Target, the Roadblock/LAMTOR2 domain-containing protein from an unclassified Candidatus Bathyarchaeota archaeon: MSISEQIADKLRALEARIPDVEAGLVVTPEGLTIASALPPDADEERIAAMCAAAHSTAERICRELGKGEAQMSLVRGEGGYILVTSAGPSAILMIMTRPEAKLGLLFLEMRRLAKEIEELVGRF
Starting binder, a nanobody, numbered sequentially along the chain shown: QVQLQESGGGLVQAGGSLRLSCAVSGIISSRVFMYWYRQAPGKQRELVAIILPDGDALYADSAKGRFTISRDNTKNTVYLQMDNLKPEDTAVYYCNARAKRAEYWGQGTQVTVSS

Here is the predicted structure of the unmutated complex.
Amino acid sequence: MSISEQIADKLRALEARIPDVEAGLVVTPEGLTIASALPPDADEERIAAMCAAAHSTAERICRELGKGEAQMSLVRGEGGYILVTSAGPSAILMIMTRPEAKLGLLFLEMRRLAKEIEELVGRF
Amino acid sequence: QVQLQESGGGLVQAGGSLRLSCAVSGIISSRVFMYWYRQAPGKQRELVAIILPDGDALYADSAKGRFTISRDNTKNTVYLQMDNLKPEDTAVYYCNARAKRAEYWGQGTQVTVSS
């Protein structure tokens, strides 16, 4: 099973375990999709590019303002949350959730999954 | 000491092919993401292709369908096969690896595609 398939399985497992998680995506900093579990009508390539750009901007803001490395970005929209975090030097993890999602649980699960992804890609 | 050494560049006519090599020492190329970037004169360095530790490949739009990234684990060497070359592919091509907080670059190899 490829690294991409293993990551996709982890994304689908998170969605199954936490129903408020609606979608997940793992991308490179350059905006290429490593793995996704998005709705079938989603524009994966466009979302991947926007996710990478958003993370890059967060990194720059943190550096410019002396806050070190960006750890997590959270956007609260009317329809729910988008959370983005680094998963090592080569990967960025994004999840999308319903507005009812419990943020404390999301932060814990995001850190856990990002660590698992980093170990999977960096172990090799 | 990590070293990345590119080779295989040169002058080729449009429509031709070249195979670039990146000899890797000091790290195991199958344990990290390995990258090819290129930089044309007066332009920003741009991603061309990525090979993941398990051999899966990702390509920038400019490379899809014409370029193939691959790796020979026994030689610890990463390749970029470039087919149907166009003058727009003229650039210095760089091999790159990232690990945690370290990033490694080769010296680059020149590819020139004449019309």

The structures and the effects on binding described here all come from a computer model's predictions, and none has been measured.

Binding to the target is what is examined for the K100R variant, and the predicted result is parity with the parent sequence, meaning the best design up to that point, here the starting nanobody. Position 100 is in CDR3. K100 makes only slight contact with the target's loop residue P89, whereas R100 forms a salt bridge with E118 on a target helix and packs against R123. R123 is also positively charged, so repulsion may offset part of what the salt bridge adds. The parent sequence keeps K100.

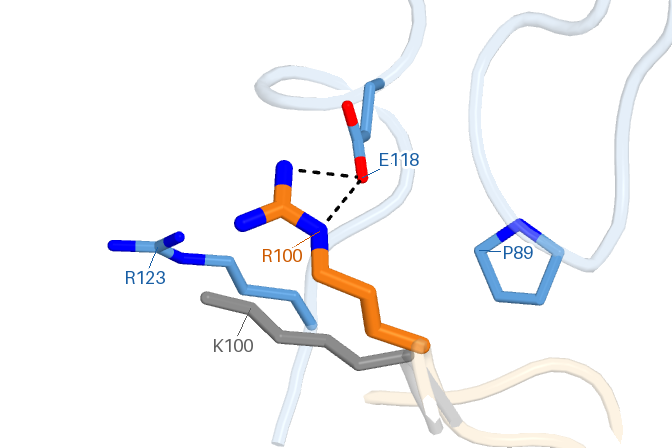
K100R in close-up, with the old side chain in gray, the new one in orange and target residues P89, E118 and R123 in blue. These views use one predicted model apiece and draw its polar contacts as dashes; the text goes by what most predictions agree on, which may be fewer bonds.

With F33V and K100R together, this binder is predicted to grip the target better than the parent sequence does. F33, in CDR1, packs on the target's I34, S90 and V121; the smaller V33 keeps S90 and V121 but gives up I34. R100 again pairs with E118, this time without crowding R123. Elsewhere, I27 now packs on F124 and P53 on V121. K100R alone is predicted to be neutral, so F33V probably matters most here, perhaps because a smaller side chain lets the surrounding loops settle closer. Both substitutions are carried forward.

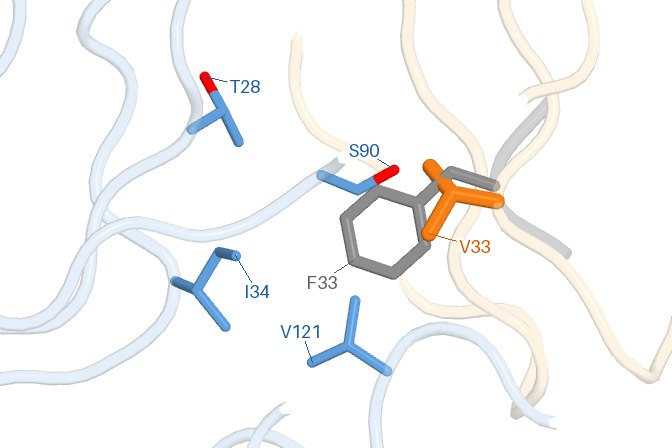
F33V in close-up, with target residues T28, I34, S90 and V121.

In this binder, V33Q combined with Y35F reduces predicted binding by a large margin. Both positions are in CDR1. In the parent sequence, V33 packs on S90 and V121, and Y35 hydrogen-bonds to S90. The model finds no reliable placement for the variant, so its new contacts cannot be read. F35 lacks tyrosine's hydroxyl and cannot replace the hydrogen bond to S90, which is a likely contributor, but the pair does not show how much each substitution costs. The parent sequence stands.

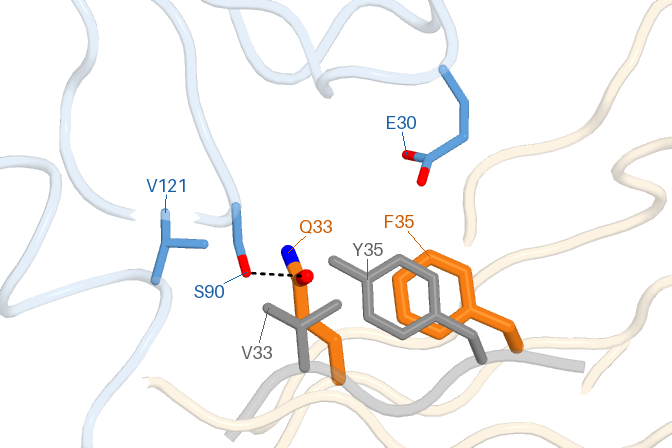
V33Q and Y35F in close-up, with target residues E30, S90 and V121.

Variant Y35E, L52F: predicted affinity is down, and far down. Y35 is the CDR1 residue that hydrogen-bonds to S90, while L52, in CDR2, only grazes I34 on a target strand. Once again the predicted complex is too uncertain for the new contacts to be described. E35 brings a negative charge into a region that already holds the target's acidic E30, which may be unfavorable. L52F could also be responsible, and nothing here separates the two. Neither is kept.

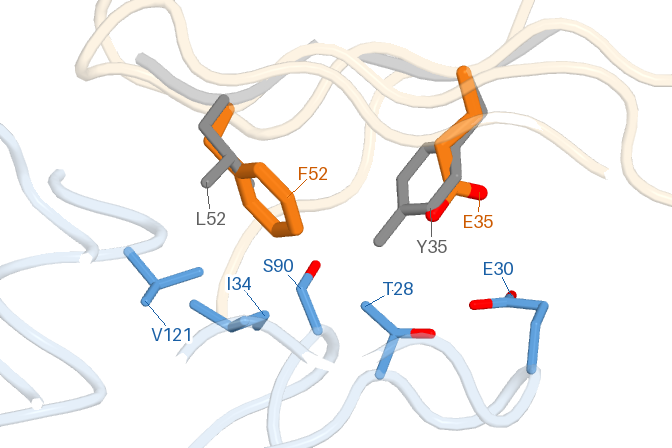
Y35E and L52F laid onto the earlier design's pose, with target residues T28, E30, I34, S90 and V121.

A99Y and its consequence for complex formation with the target: a large predicted loss. A99 is a small CDR3 residue packed on F124, near the end of the target chain. With tyrosine in its place, the model no longer settles on a dependable arrangement. Y99 could in principle stack on an aromatic partner, so the likelier problem is its size. A99 stays in the parent sequence.

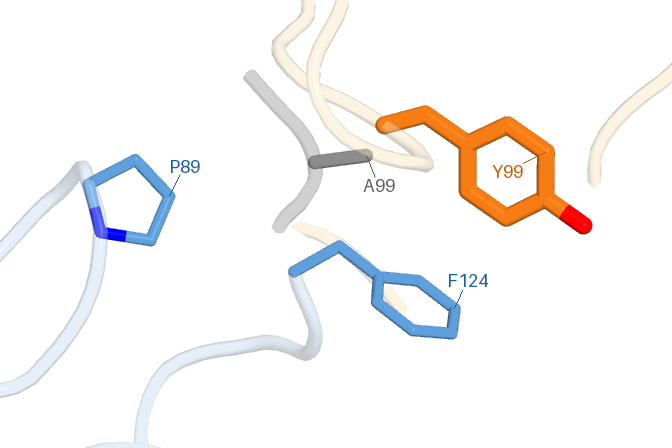
A99Y in close-up, with target residues P89 and F124.

Introduced into the binder, Y35S gives a predicted affinity that is compromised relative to the parent sequence. This substitution is made alone, so the effect belongs to position 35. S35 still has a hydroxyl but makes no lasting contact with the target, probably because its side chain is too short to reach S90. The surroundings shift as well: I27, V32 and A99 lose their packing on F124, while R31 packs there instead, L52 packs on I3 and D56 hydrogen-bonds to S4. These new contacts do not make up the difference, and Y35 is retained.

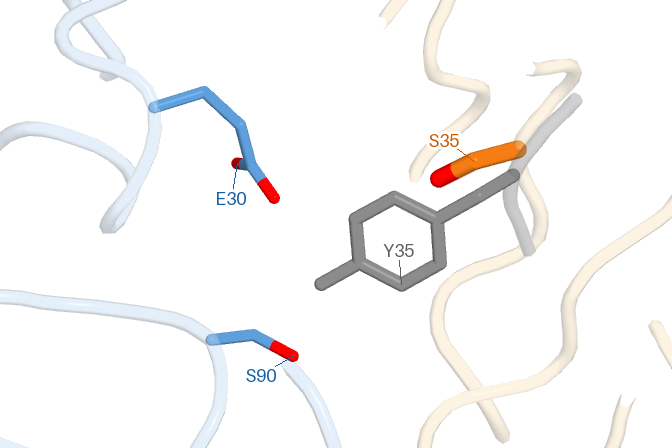
Y35S in close-up, with target residues E30 and S90.

Binding to the target is what is examined for the D56S variant, and the predicted result is a gain over the parent sequence. D56, in CDR2, lies at the edge of the interface, lightly touching the target's S2 and S4. S56 is smaller and uncharged, and it makes no steady contact at all. The one new contact is elsewhere, where V32 in CDR1 packs on R123. The contacts do not really explain the improvement; they suggest only that D56 contributes little that is worth keeping. S56 joins the parent sequence.

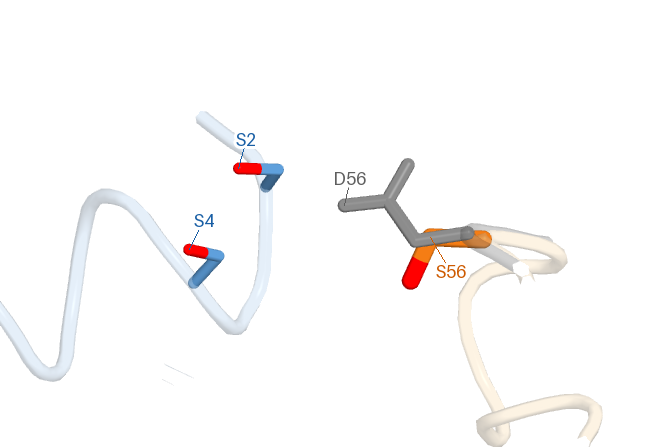
D56S in close-up, with target residues S2 and S4.

With P53W and Y104W, this binder is predicted to grip the target far worse. P53, in CDR2, packs on I3 and V121, two nonpolar residues on target helices. Y104, in CDR3, packs on F124. The model gives no trustworthy pose for the double variant. Tryptophan is larger than either residue it replaces, so a poor fit is plausible at one site or both, but the pair does not show which. The parent sequence keeps P53 and Y104.

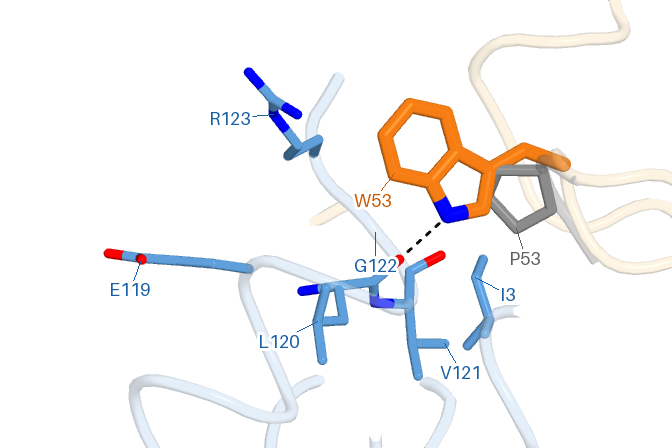
P53W in close-up, with target residues I3, E119, L120, V121, G122 and R123.

In this binder, P53K reduces predicted binding. The change stands alone at position 53. K53 gives up the packing on I3 and V121; its side chain hydrogen-bonds to the backbone of E119 instead and packs on G122. V2 gains packing on F124, while A97 loses its own. A likely reading is that a charged, flexible side chain is a poor exchange for compact nonpolar contact at this spot. P53 remains.

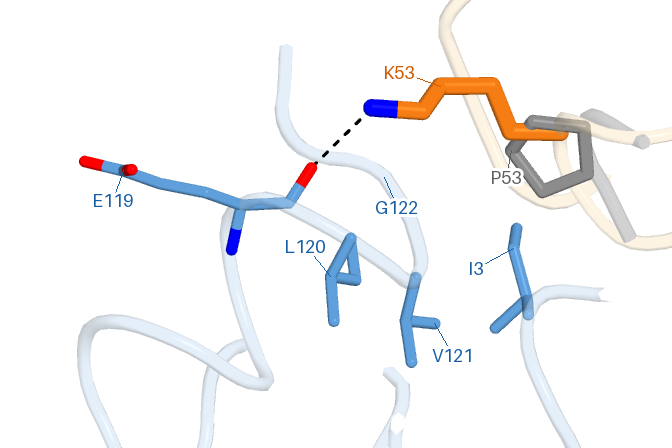
P53K in close-up, with target residues I3, E119, L120, V121 and G122.

Variant V33L, R98K: predicted affinity is far down. Yet the listed contacts at both sites survive. L33 packs on S90 and V121 just as V33 does, and K98 in CDR3 keeps R98's salt bridge with E30 in a target loop. The contacts therefore do not explain the size of the loss, and the pairing leaves open which substitution causes it. Neither is adopted.

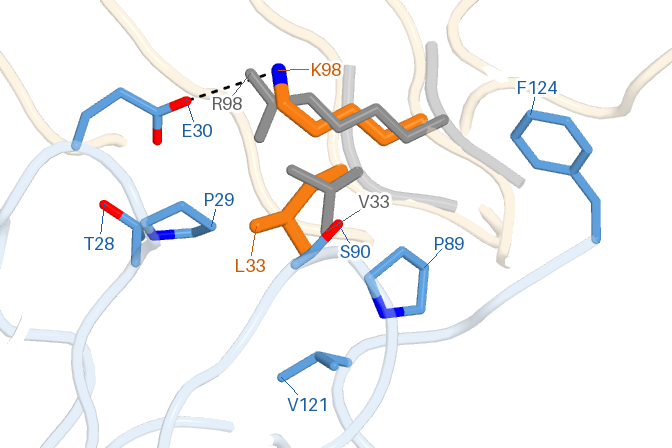
V33L and R98K in close-up, with target residues T28, P29, E30, P89, S90, V121 and F124.

L58F with R98Y, and their consequence for complex formation with the target: a large predicted loss. L58, in CDR2, packs on the target's L32, and R98 forms the salt bridge with E30. The variant has no pose firm enough to interpret. Y98 carries no positive charge and so cannot form that salt bridge, which probably contributes. The part played by L58F cannot be isolated. L58 and R98 both stay.

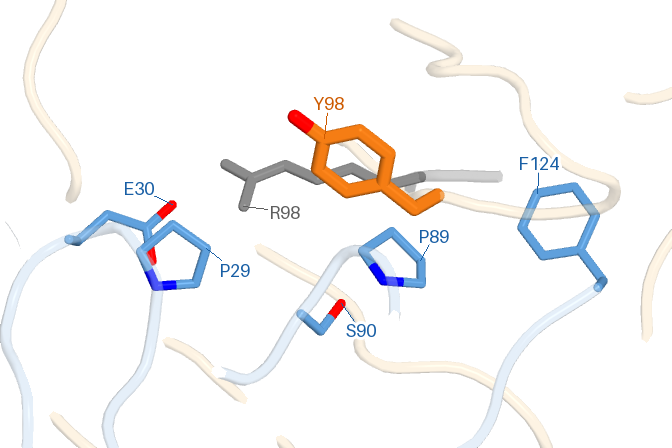
R98Y laid onto the earlier design's pose, with target residues P29, E30, P89, S90 and F124.

Introduced into the binder together, D54N and R98K give a predicted affinity that is badly compromised. D54, in CDR2, packs on I3 and hydrogen-bonds through its side chain to the backbone of I3. N54 keeps the packing but loses the hydrogen bond, a plausible part of the cost. K98 still pairs with E30. Farther away, V32 leaves R123 and A97 leaves F124, while R100 is no longer close to the like-charged R123. The two substitutions remain entangled, and the parent sequence is unchanged.

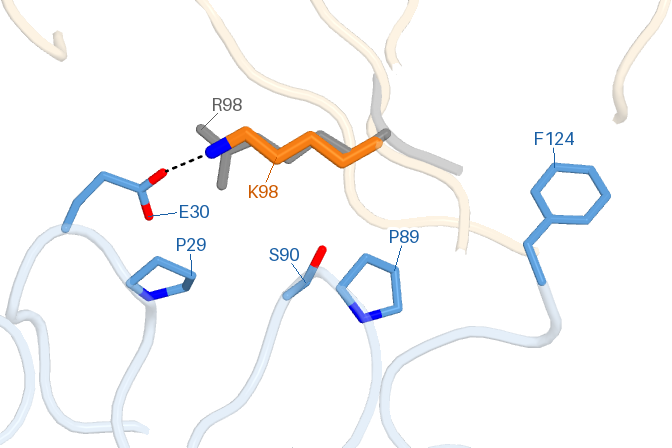
R98K in close-up, with target residues P29, E30, P89, S90 and F124.

Binding to the target is what is examined for the P53S variant, and the predicted result is a loss relative to the parent sequence. S53 exchanges proline's packing on I3 and V121 for side-chain hydrogen bonds to the backbone of L120 and V121. R31 also gains a backbone-to-backbone hydrogen bond with R123, but V32 loses its packing on R123 and A97 its packing on F124. The added polar contacts apparently do not repay the lost nonpolar ones. P53 is kept.

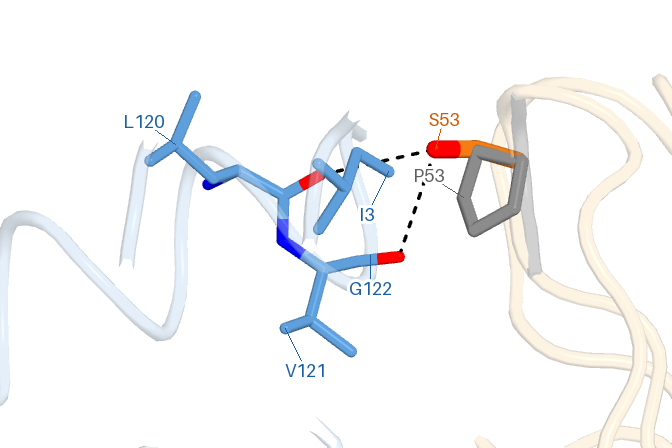
P53S in close-up, with target residues I3, L120, V121 and G122.

With A99I, this binder is predicted to grip the target worse. I99 still packs on F124, so the direct contact is preserved. The changes appear around it: R100 loses its salt bridge with E118, A97 no longer packs on F124, and V32 no longer packs on R123. The bulkier side chain may be pushing its neighbors out of place. The parent sequence keeps A99.

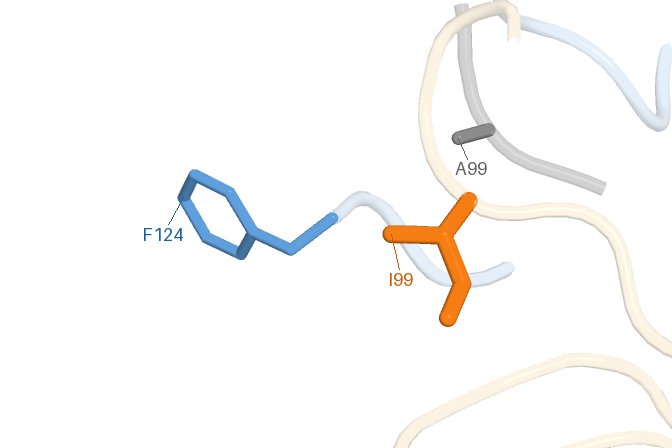
A99I in close-up, with target residue F124.

In this binder, Y35I together with Y59T reduces predicted binding. I35 is nonpolar, so it cannot replace Y35's hydrogen bond to S90, and it only brushes E30. At position 59 in CDR2, both tyrosine and threonine touch L32 lightly, which makes Y59T the less obvious cause, though it is not ruled out. R98 now packs on S90, and R100 forms a backbone-to-backbone hydrogen bond with F124, but I27 and V32 lose their packing on F124, and V32 also leaves R123. Neither substitution is kept.

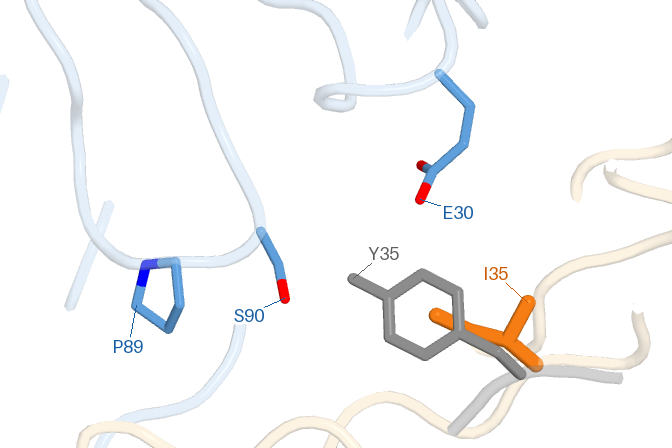
Y35I in close-up, with target residues E30, P89 and S90.

Variant S29A, A99S: predicted affinity is up. Position 29, in CDR1, has no steady contact with the target either before or after. S99 is nearly as small as alanine and still packs on F124. Y37 now packs on E30, while V32 loses its packing on R123. These modest shifts do not clearly account for the gain, and the two substitutions cannot be credited separately. Both are carried forward.

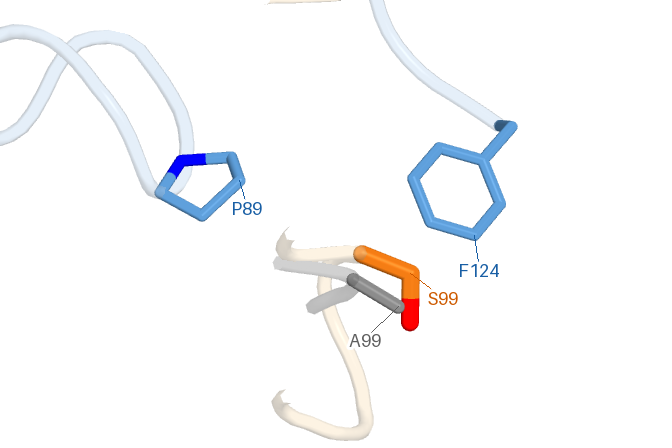
A99S in close-up, with target residues P89 and F124.

The best design overall combines S29A, F33V, D56S, A99S and K100R, and it is predicted to bind far better than the starting nanobody: QVQLQESGGGLVQAGGSLRLSCAVSGIIASRVVMYWYRQAPGKQRELVAIILPDGSALYADSAKGRFTISRDNTKNTVYLQMDNLKPEDTAVYYCNARSRRAEYWGQGTQVTVSS

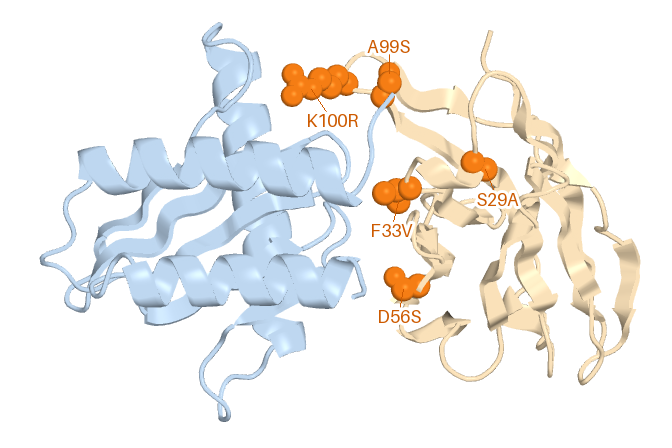
The whole final complex, with the target in pale blue, the binder in pale orange and the side chains that differ from the start as orange spheres.

The predictions favor a binder that meets this target with compact nonpolar contacts and a few well-placed polar ones. Position 35 calls for tyrosine, which hydrogen-bonds to S90. Serine alone is predicted to weaken binding, and phenylalanine, glutamate and isoleucine all appear in losing pairs. Position 53 favors proline against I3 and V121: lysine and serine each lose ground despite new hydrogen bonds, and tryptophan fails alongside Y104W.

Position 99 wants a small side chain against F124. Alanine and serine are both compatible with good predicted binding, whereas isoleucine and tyrosine are not. Valine looks better than phenylalanine at position 33; leucine and glutamine occur only in losing pairs, so the case against them is less certain.

Charge matters toward E30 and E118. R98 pairs with E30 and is best left alone: lysine preserves the salt bridge but appears in two heavily losing pairs, never by itself. R100 can pair with E118, although its nearness to R123 may limit the benefit. D54 is worth keeping for its hydrogen bond to the backbone of I3, with the caution that D54N is tested only beside R98K. At the edge, a small neutral serine at position 56 is preferred to aspartate, for reasons the contacts leave open.

What to avoid, then, is bulk at position 99, polar replacements for P53, and the loss of Y35's reach to S90. A new contact is not enough by itself: several variants gain hydrogen bonds and are still predicted to bind less well.